Scientist: The target is the putative HTH-type transcriptional regulator YvdT from Leuconostoc: MNRQDKKNLTRTKITTVFISLVHQRGFANTRISDITQQAGLSRGTFYVYFLDKYDLLEKLENNLLKHIETLSTLTINKTVAWLDNPSGDILSTPSSPYFSLINIFNYLDNNRFFFQTLLSENGDKQFIYKMNRLLDHLFEKLCKNTSDHILQALPSDYTIELLTSSLVSIIDHWLQKANPETPSDVAKILIQSRLFGVYQPA

The starting minibinder is: SNETPAEKSGRLAKEYVRVMRSNGGMSDEEKRREMRRLFSEILEIFEKHKDDPDSDGVYFIFFVAKFFYIRAFL

In silico complex, binder last:
């Protein structure tokens, strides 16, 4: 195991212990000494990776949200490319835009305990705001990439806020459920919902 | 008749975006009317095929179409 792999394992151990303690006691009641004791590490080792528990929280949250941003950007890019040249099989390959969308939900599910804890009353009251800001950014990016001139009546800032807040609320609900739908099934539920507009027959 | 539901829906979605992007030739009202018509066809395909064993394509195309419909009419 090389030096970088050993540092990554130690960082992962610290963050895993941290989130477990936050889940049990809340962020305010989690001390660096509790983290190091439960991780079997010295305080000096902790400070190699993090300045304090607030730095730890921020780095953990930013890492989780960066992965979502990366997967979302991939989905947007593949969707735009497909719209310009729709040919071949949309859904049977890992490179399709649909697989990219599902991977976002897979990432949330695979990291459910982290998201669940951070969104809870024991977590970070600012995390939901960070998620909303990320979704606002991604929505704007999608609008920009589809190049836009026809729609001089762009969605109002209130409409964007309603969409993003509703999405975050639904994701939080799904993450908190005891018997949640699979990532594919929750994606289908969202797609069928009236969240993105009311069906209006011609 | 060789076209799958997902392929037909995808073709309609591409036409929807083409109409949305077009410059000149159509008034804004003509564009909105054509976009509503195309969306209605995509919705029909989705409702008919959403419960098929191989429905993932129609779900994704419907999601894309809803996004642009919201953008056009909200």
């Amino acid at each position: 195991m090389n030096r970088q792999d050993k540092k990554n394992l130690t960082r992962t151990k610290i963050t895993t212990v941290f989130i477990s303690l936050v889940h049990q006691r809340g962020f305010a009641n989690t001390r660096i000494s509790d983290i190091t004791q439960q991780a079997g590490l010295s305080r000096g080792t902790f400070y190699v990776y993090f300045l304090d528990k607030y730095d730890l929280l921020e780095k953990l949250e930013n890492n989780l949200l960066k992965h979502i941003e990366t997967l979302s950007t991939l989905t947007i890019n593949k969707t735009v490319a497909w719209l310009d040249n729709p040919s071949g099989d949309i859904l049977s390959t890992p490179s399709s835009p649909y697989f990219s969308l599902i991977n976002i939900f897979n990432y949330l599910d695979n990291n459910r305990f982290f998201f669940q804890t951070l969104l809870s009353e024991n977590g970070d009251k600012q995390f939901i705001y960070k998620m909303n800001r990320l979704l606002d950014h991604l929505f704007e990016k999608l609008c920009k990439n589809t190049s836009d001139h026809i729609l001089q009546a762009l969605p109002s800032d209130y409409t964007i806020e309603l969409l993003t807040s509703s999405l975050v609320s639904i994701i939080d609900h799904w993450l908190q459920k005891a018997n949640p739908e699979t990532p594919s099934d929750v994606a289908k539920i969202l797609i069928q919902s009236r969240l993105f507009g009311v069906y209006q027959p011609a | 008749s060789n076209e799958t539901p997902a392929e037909k829906s995808g073709r309609l979605a591409k036409e929807y975006v083409r109409v949305m992007r077009s410059n000149g030739g159509m008034s804004d009202e003509e564009k909105r009317r054509e976009m509503r018509r195309l969306f209605s066809e995509i919705l029909e395909i989705f409702e008919k095929h959403k419960d098929d064993p191989d429905s993932d394509g129609v779900y994704f195309i419907f999601f894309v179409a809803k996004f642009f419909y919201i953008r056009a009419f909200l």

Colleague: Every structure and binding effect we discuss is computed rather than measured.

Scientist: In the binder's third helix, F63 packs against the target's I191 and F196. Should I prioritize F63G when choosing which binders to make?

Colleague: No, deprioritize it; predicted binding falls sharply, and the starting design remains the running best. The candidate has no reliable docked position. Glycine removes a large hydrophobic contact and makes a helix more flexible, and this design may depend on that contact or that rigidity.

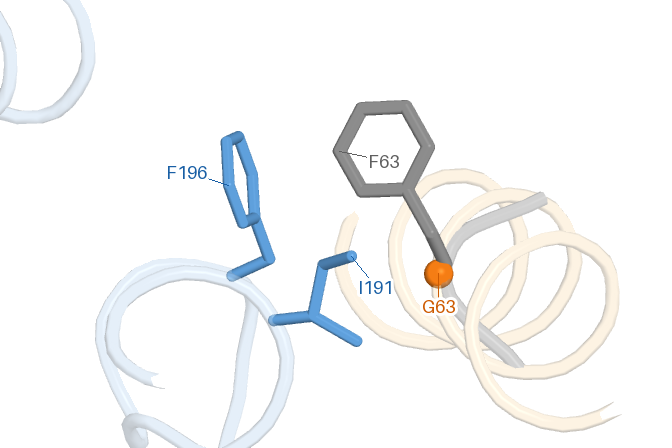
F63G is overlaid on the earlier pose near target I191 and F196, with the old side chain gray, the new residue orange and target residues blue. The close-ups each come from a single predicted structure, whose polar contacts are dashed; the discussion ignores those that don't recur across predictions.

Scientist: Binder I61, in the same helix, rests on target W82. What verdict would you give I61V?

Colleague: Favourable; predicted binding goes up, and this becomes the running best. Valine still meets W82, and the binder's F60 now reaches it too. The shorter side chain may let the helix settle more snugly against the tryptophan.

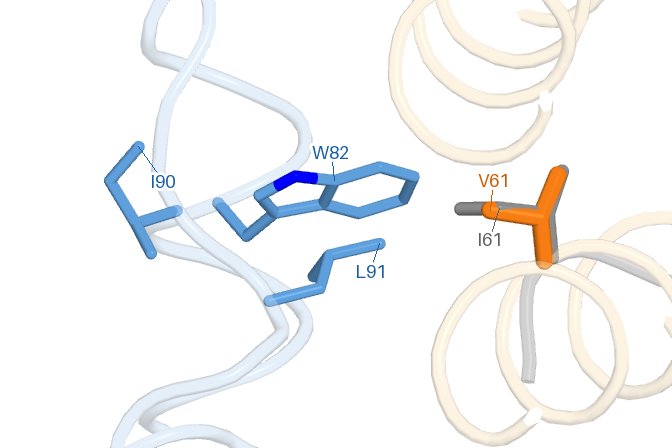
I61V is shown with target W82, I90 and L91.

Scientist: Also in that helix, Y59 lies against target K188, I191 and Q192, hydrogen bonding to Q192, while F62 touches target Y199. Is Y59D with F62R likely to strengthen binding?

Colleague: No, the pair is predicted to weaken it greatly, so we keep the running best. No dependable pose emerges. Trading aromatic rings for charges probably strips away useful packing, though I can't divide the blame between the substitutions.

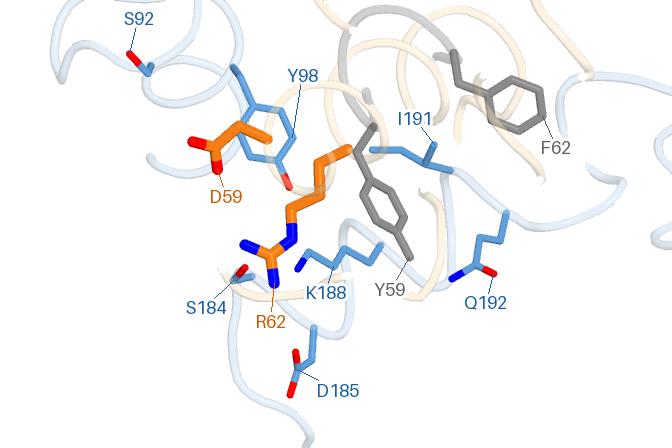
Y59D and F62R are overlaid on the earlier pose near target Y98, K188, I191 and Q192.

Scientist: With I61V in place, binder F63 contacts target L101 and I191. Is binding lost with F63G here?

Colleague: Yes, predicted binding declines steeply, and the running best stands. Again the candidate finds no convincing placement. Whatever valine contributes, it apparently cannot make up for glycine at 63.

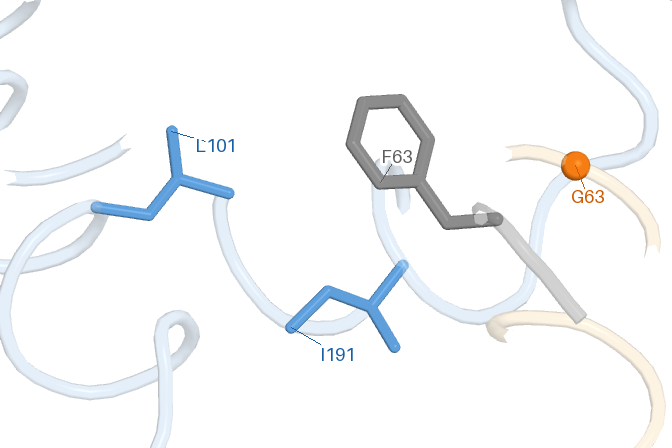
F63G is shown with target L101 and I191.

Scientist: Binder F62 touches target Y199. A helical turn away, K66 hydrogen bonds to the backbone of target I191 and S193 and leans on F196. Should I prioritize F62Y with K66D?

Colleague: Yes, prioritize it; predicted binding rises, and both substitutions join I61V in the running best. Y62 packs against target R194 and hydrogen bonds to it, while D66 forms a salt bridge with the same arginine. Elsewhere, binder R21 and F67 gain packing on target T146 and L163 respectively, while binder L43 and I70 lose touch with Y199 and G197. A hydroxyl and a negative charge plausibly suit the arginine, but neither substitution can take the credit alone.

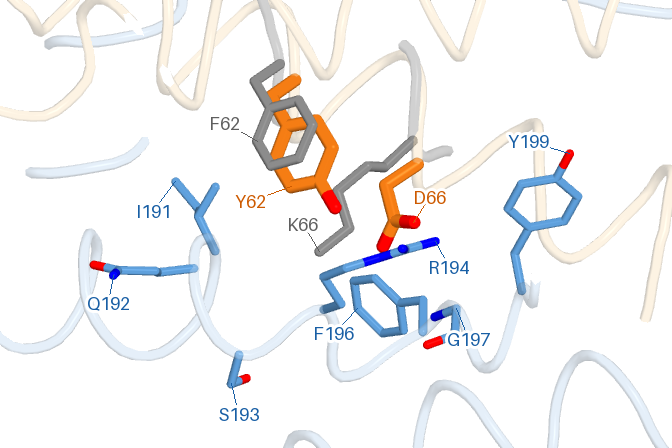
F62Y and K66D are shown with target I191, S193, R194, F196 and Y199.

Scientist: In this design, binder F63 still sits against target L101 and I191. What verdict would you give F63G now?

Colleague: Neutral; predicted binding is about flat, and the running best keeps F63. Glycine only grazes I191. Perhaps the new contacts with R194 hold the helix well enough to spare the ring. The cost of a substitution can depend on the rest of the binder.

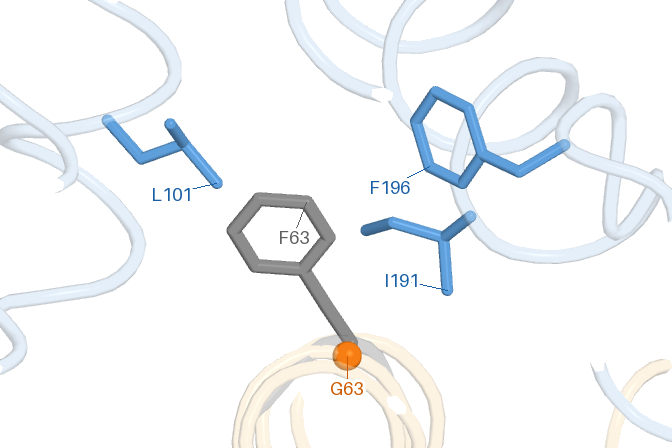
F63G is shown with target L101, I191 and F196.

Scientist: L74, on the binder's tail, just brushes target A153, L154, L162 and F196. Is L74I likely to strengthen binding?

Colleague: No, the prediction is roughly neutral, so leucine stays. Isoleucine packs against target L154, V198 and Y199, and its backbone hydrogen bonds to that of L154. These contacts bring no clear benefit, possibly because ordering a flexible chain end has its own cost.

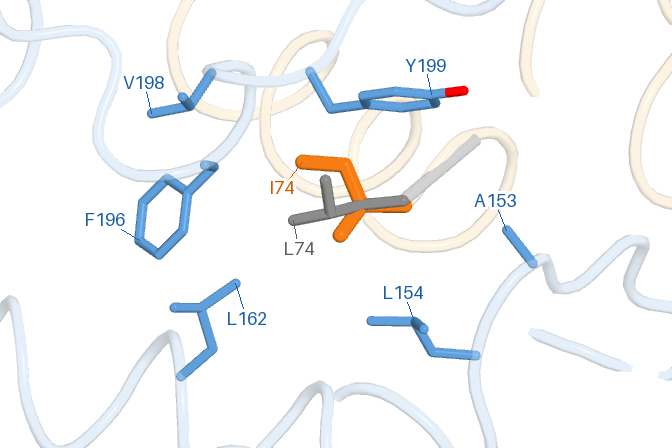
L74I is shown with target A153, L154, F196, V198 and Y199.

Scientist: Neither S9 in the binder's first helix nor R36 in its second has a lasting target contact. Is binding lost with S9M and R36L?

Colleague: Yes, predicted binding declines a great deal, and neither is kept. M9 makes no stable contact, L36 meets target L151, and the binder shifts. Its K14 gains contact with target P86, and its R32 and M35 with I150. However, K14 loses its hydrogen bond to the backbone of target W82, and binder R21 lets go of T146. The new arrangement may fit less well, but which substitution drives it is unclear.

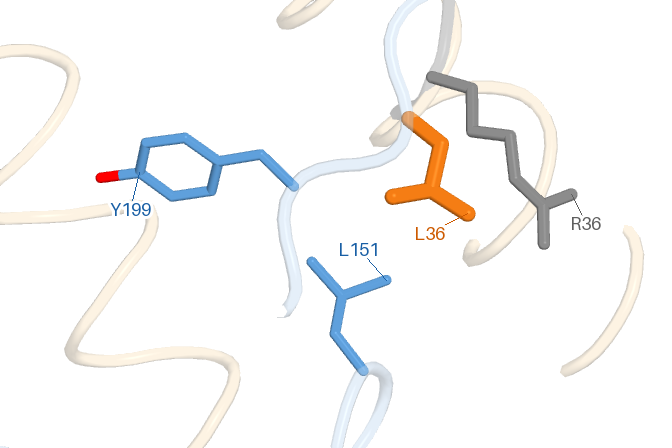
R36L is shown with target L151 and Y199.

Scientist: R21, in the binder's first helix, forms a salt bridge with target D84, packs on T146 and hydrogen bonds to its backbone. Should I prioritize R21P?

Colleague: No, deprioritize it; predicted binding falls, and arginine stays. Proline lies against target H149 and I150 in a shifted pose. Binder F67 trades target L163 for F196, binder F68 and R71 reach I150 and P155, and binder Y69 leaves Y199. Proline cannot supply arginine's polar interactions and tends to distort helices, either of which could explain the decline.

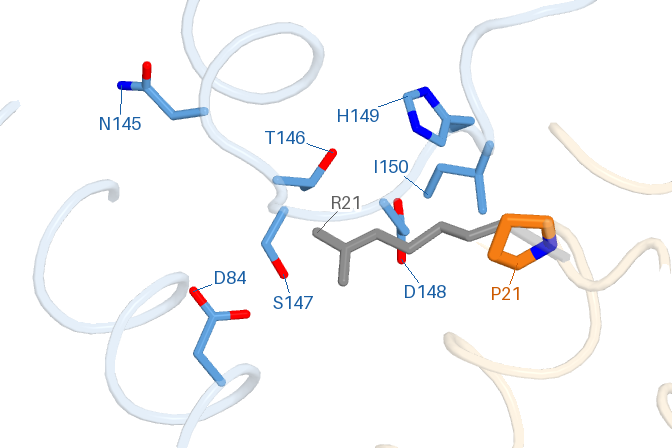
R21P is shown with target D84, T146, H149 and I150.

Scientist: F46, in the binder's second helix, touches target Q192. F67, in the third, nestles among target F139, L142, C143 and L163. What verdict would you give F46Y with F67H?

Colleague: Unfavourable; predicted binding goes far down, leaving the running best as it is. The candidate cannot be placed with confidence. I suspect the more polar histidine suits that greasy patch poorly, but F46Y could contribute too.

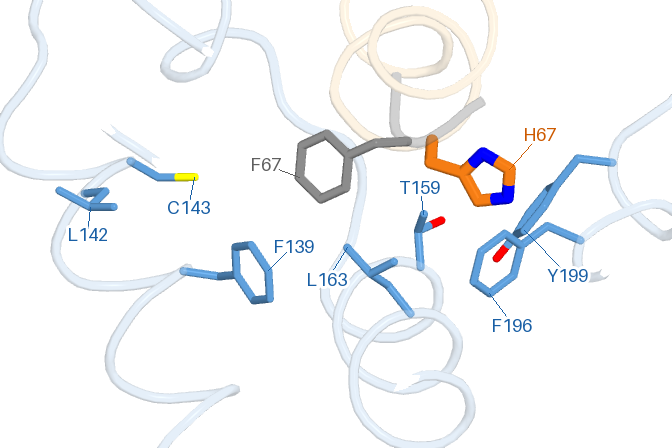
F67H is shown with target F139, L142, C143 and L163.

Scientist: Further along the binder's third helix, I70 contacts target L163 and F196. Is I70A likely to strengthen binding?

Colleague: No, it is predicted to be about neutral, and we retain isoleucine. Alanine keeps only F196. Binder Y59 gains packing on target Y98, binder S55 loses a hydrogen bond to target K188, and binder E7 no longer sits near the like-charged target D89. These changes may cancel, or the bulk at 70 may matter little.

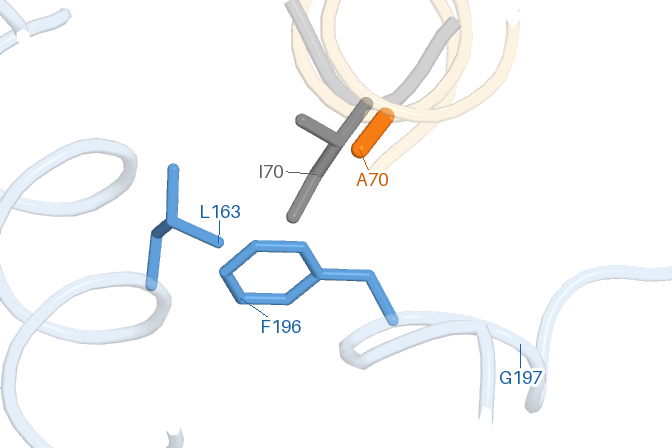
I70A is shown with target L163, F196 and G197.

Scientist: R32, in the binder's second helix, rests on target L151, and F63 on target L101 and I191. Is binding lost with R32M and F63I?

Colleague: Yes, predicted binding declines heavily, so neither carries forward. M32 has no persistent contact, and I63 keeps only I191. The same S55 hydrogen bond and E7 repulsion disappear as with I70A. Since this background tolerates glycine at 63, losing the ring is an incomplete explanation. Branched isoleucine may fit awkwardly, or R32 may matter; the contacts don't settle it.

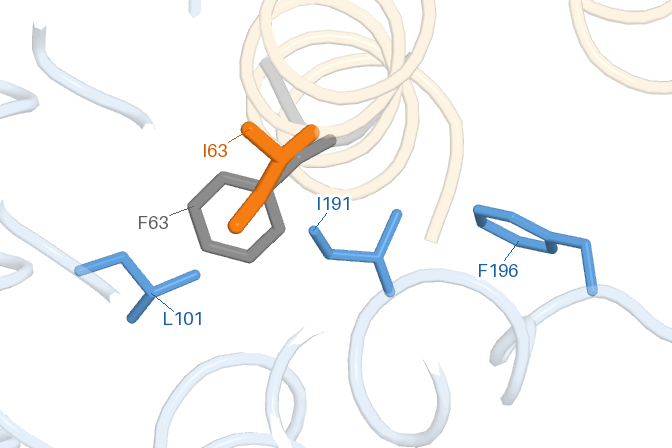
F63I is shown with target L101, I191 and F196.

Scientist: Back at binder R36, which has no steady partner on the target, should I prioritize R36M?

Colleague: No particular reason to; predicted binding is essentially unchanged, and the running best stays. Methionine finds no partner either, and binder K31 loses contact with target L151. The arginine seems dispensable, so its removal alone probably doesn't explain the result for S9M with R36L.

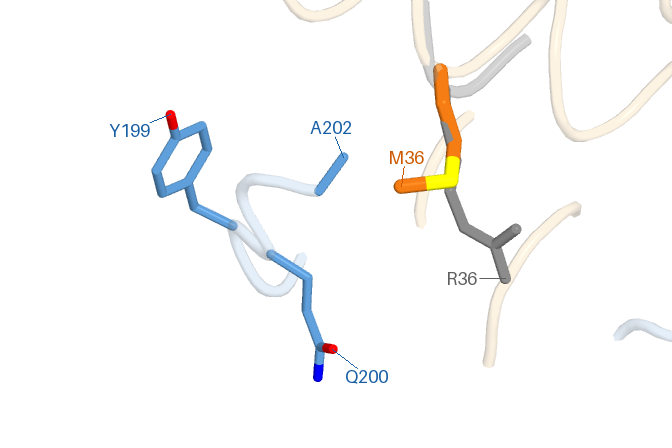
R36M is shown with target Y199, Q200 and A202.

Scientist: N23, in a binder loop, packs against and hydrogen bonds to target H149. D56, in the third helix, touches target Y98 and forms a salt bridge with K188. What verdict would you give N23V with D56K?

Colleague: Unfavourable; predicted binding drops sharply, and both are set aside. There is no trustworthy pose. Lysine would put a positive charge beside K188, and valine cannot hydrogen bond through its side chain. Either could be responsible.

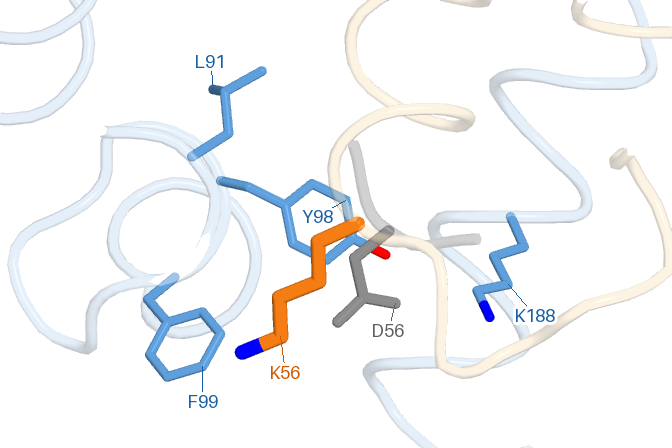
D56K is overlaid on the earlier pose near target Y98 and K188.

Scientist: M20, in the binder's first helix, packs against target I150. Is M20F likely to strengthen binding?

Colleague: Yes, the prediction says it is, and this becomes the running best. Phenylalanine lies against target S147 and L151. Binder R71 gains a hydrogen bond to target T146, while binder Y69 loses contact with Y199. The broad, rigid ring may support this target loop better than flexible methionine does.

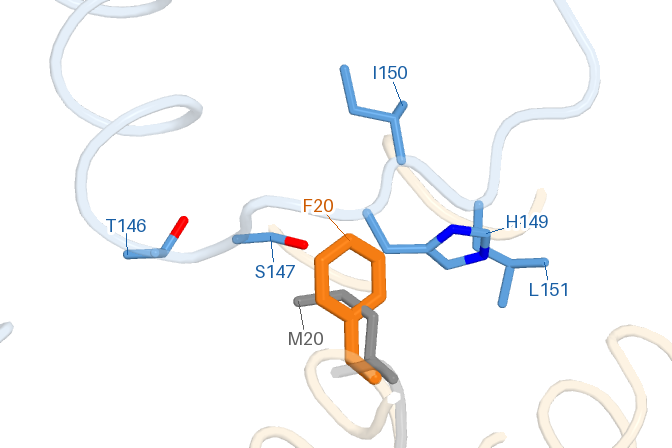
M20F is shown with target T146, S147, I150 and L151.

Scientist: Which design is best overall?

Colleague: The one carrying M20F, I61V, F62Y and K66D, which is predicted to bind far better than the start, with a confidently modelled interface: SNETPAEKSGRLAKEYVRVFRSNGGMSDEEKRREMRRLFSEILEIFEKHKDDPDSDGVYFVYFVADFFYIRAFL

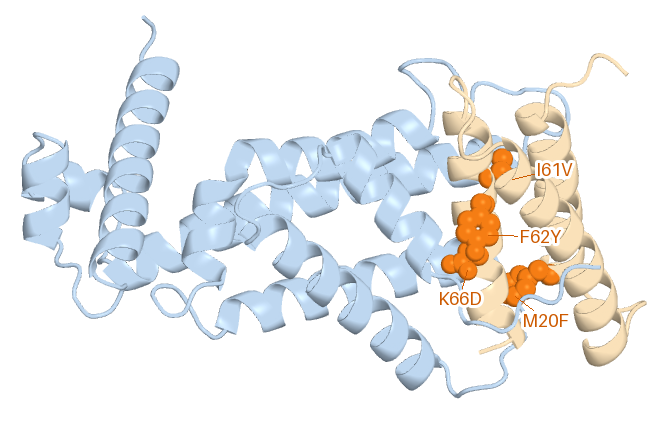
The final complex has the target in pale blue, the binder in pale orange and the side chains that differ from the start as orange spheres.

Scientist: What does this target want from a binder?

Colleague: The predictions favour a largely hydrophobic third helix. Binder Y59 and F63 cover target I191, F60 and the compact V61 meet W82, F67 sits among F139, L142 and C143, and F68 lies on L83 and T146. From the first helix, an aromatic residue at 20 suits the target's loop around L151.

They also favour complementary charges, with binder R21, D56 and D66 facing target D84, K188 and R194 respectively. Tyrosine at 62 is favoured together with D66, although in the final model it packs on target I191 and L195 rather than bonding to R194. Positions 36, 70 and 74 tolerate the single substitutions tried.

The predictions argue against proline at 21, and against glycine at 63 unless the surrounding interface can compensate. More tentatively, since the evidence comes from paired substitutions, they favour keeping R32 and F63 and avoiding a positive charge at 56, charges at 59 and 62, and a polar residue at 67.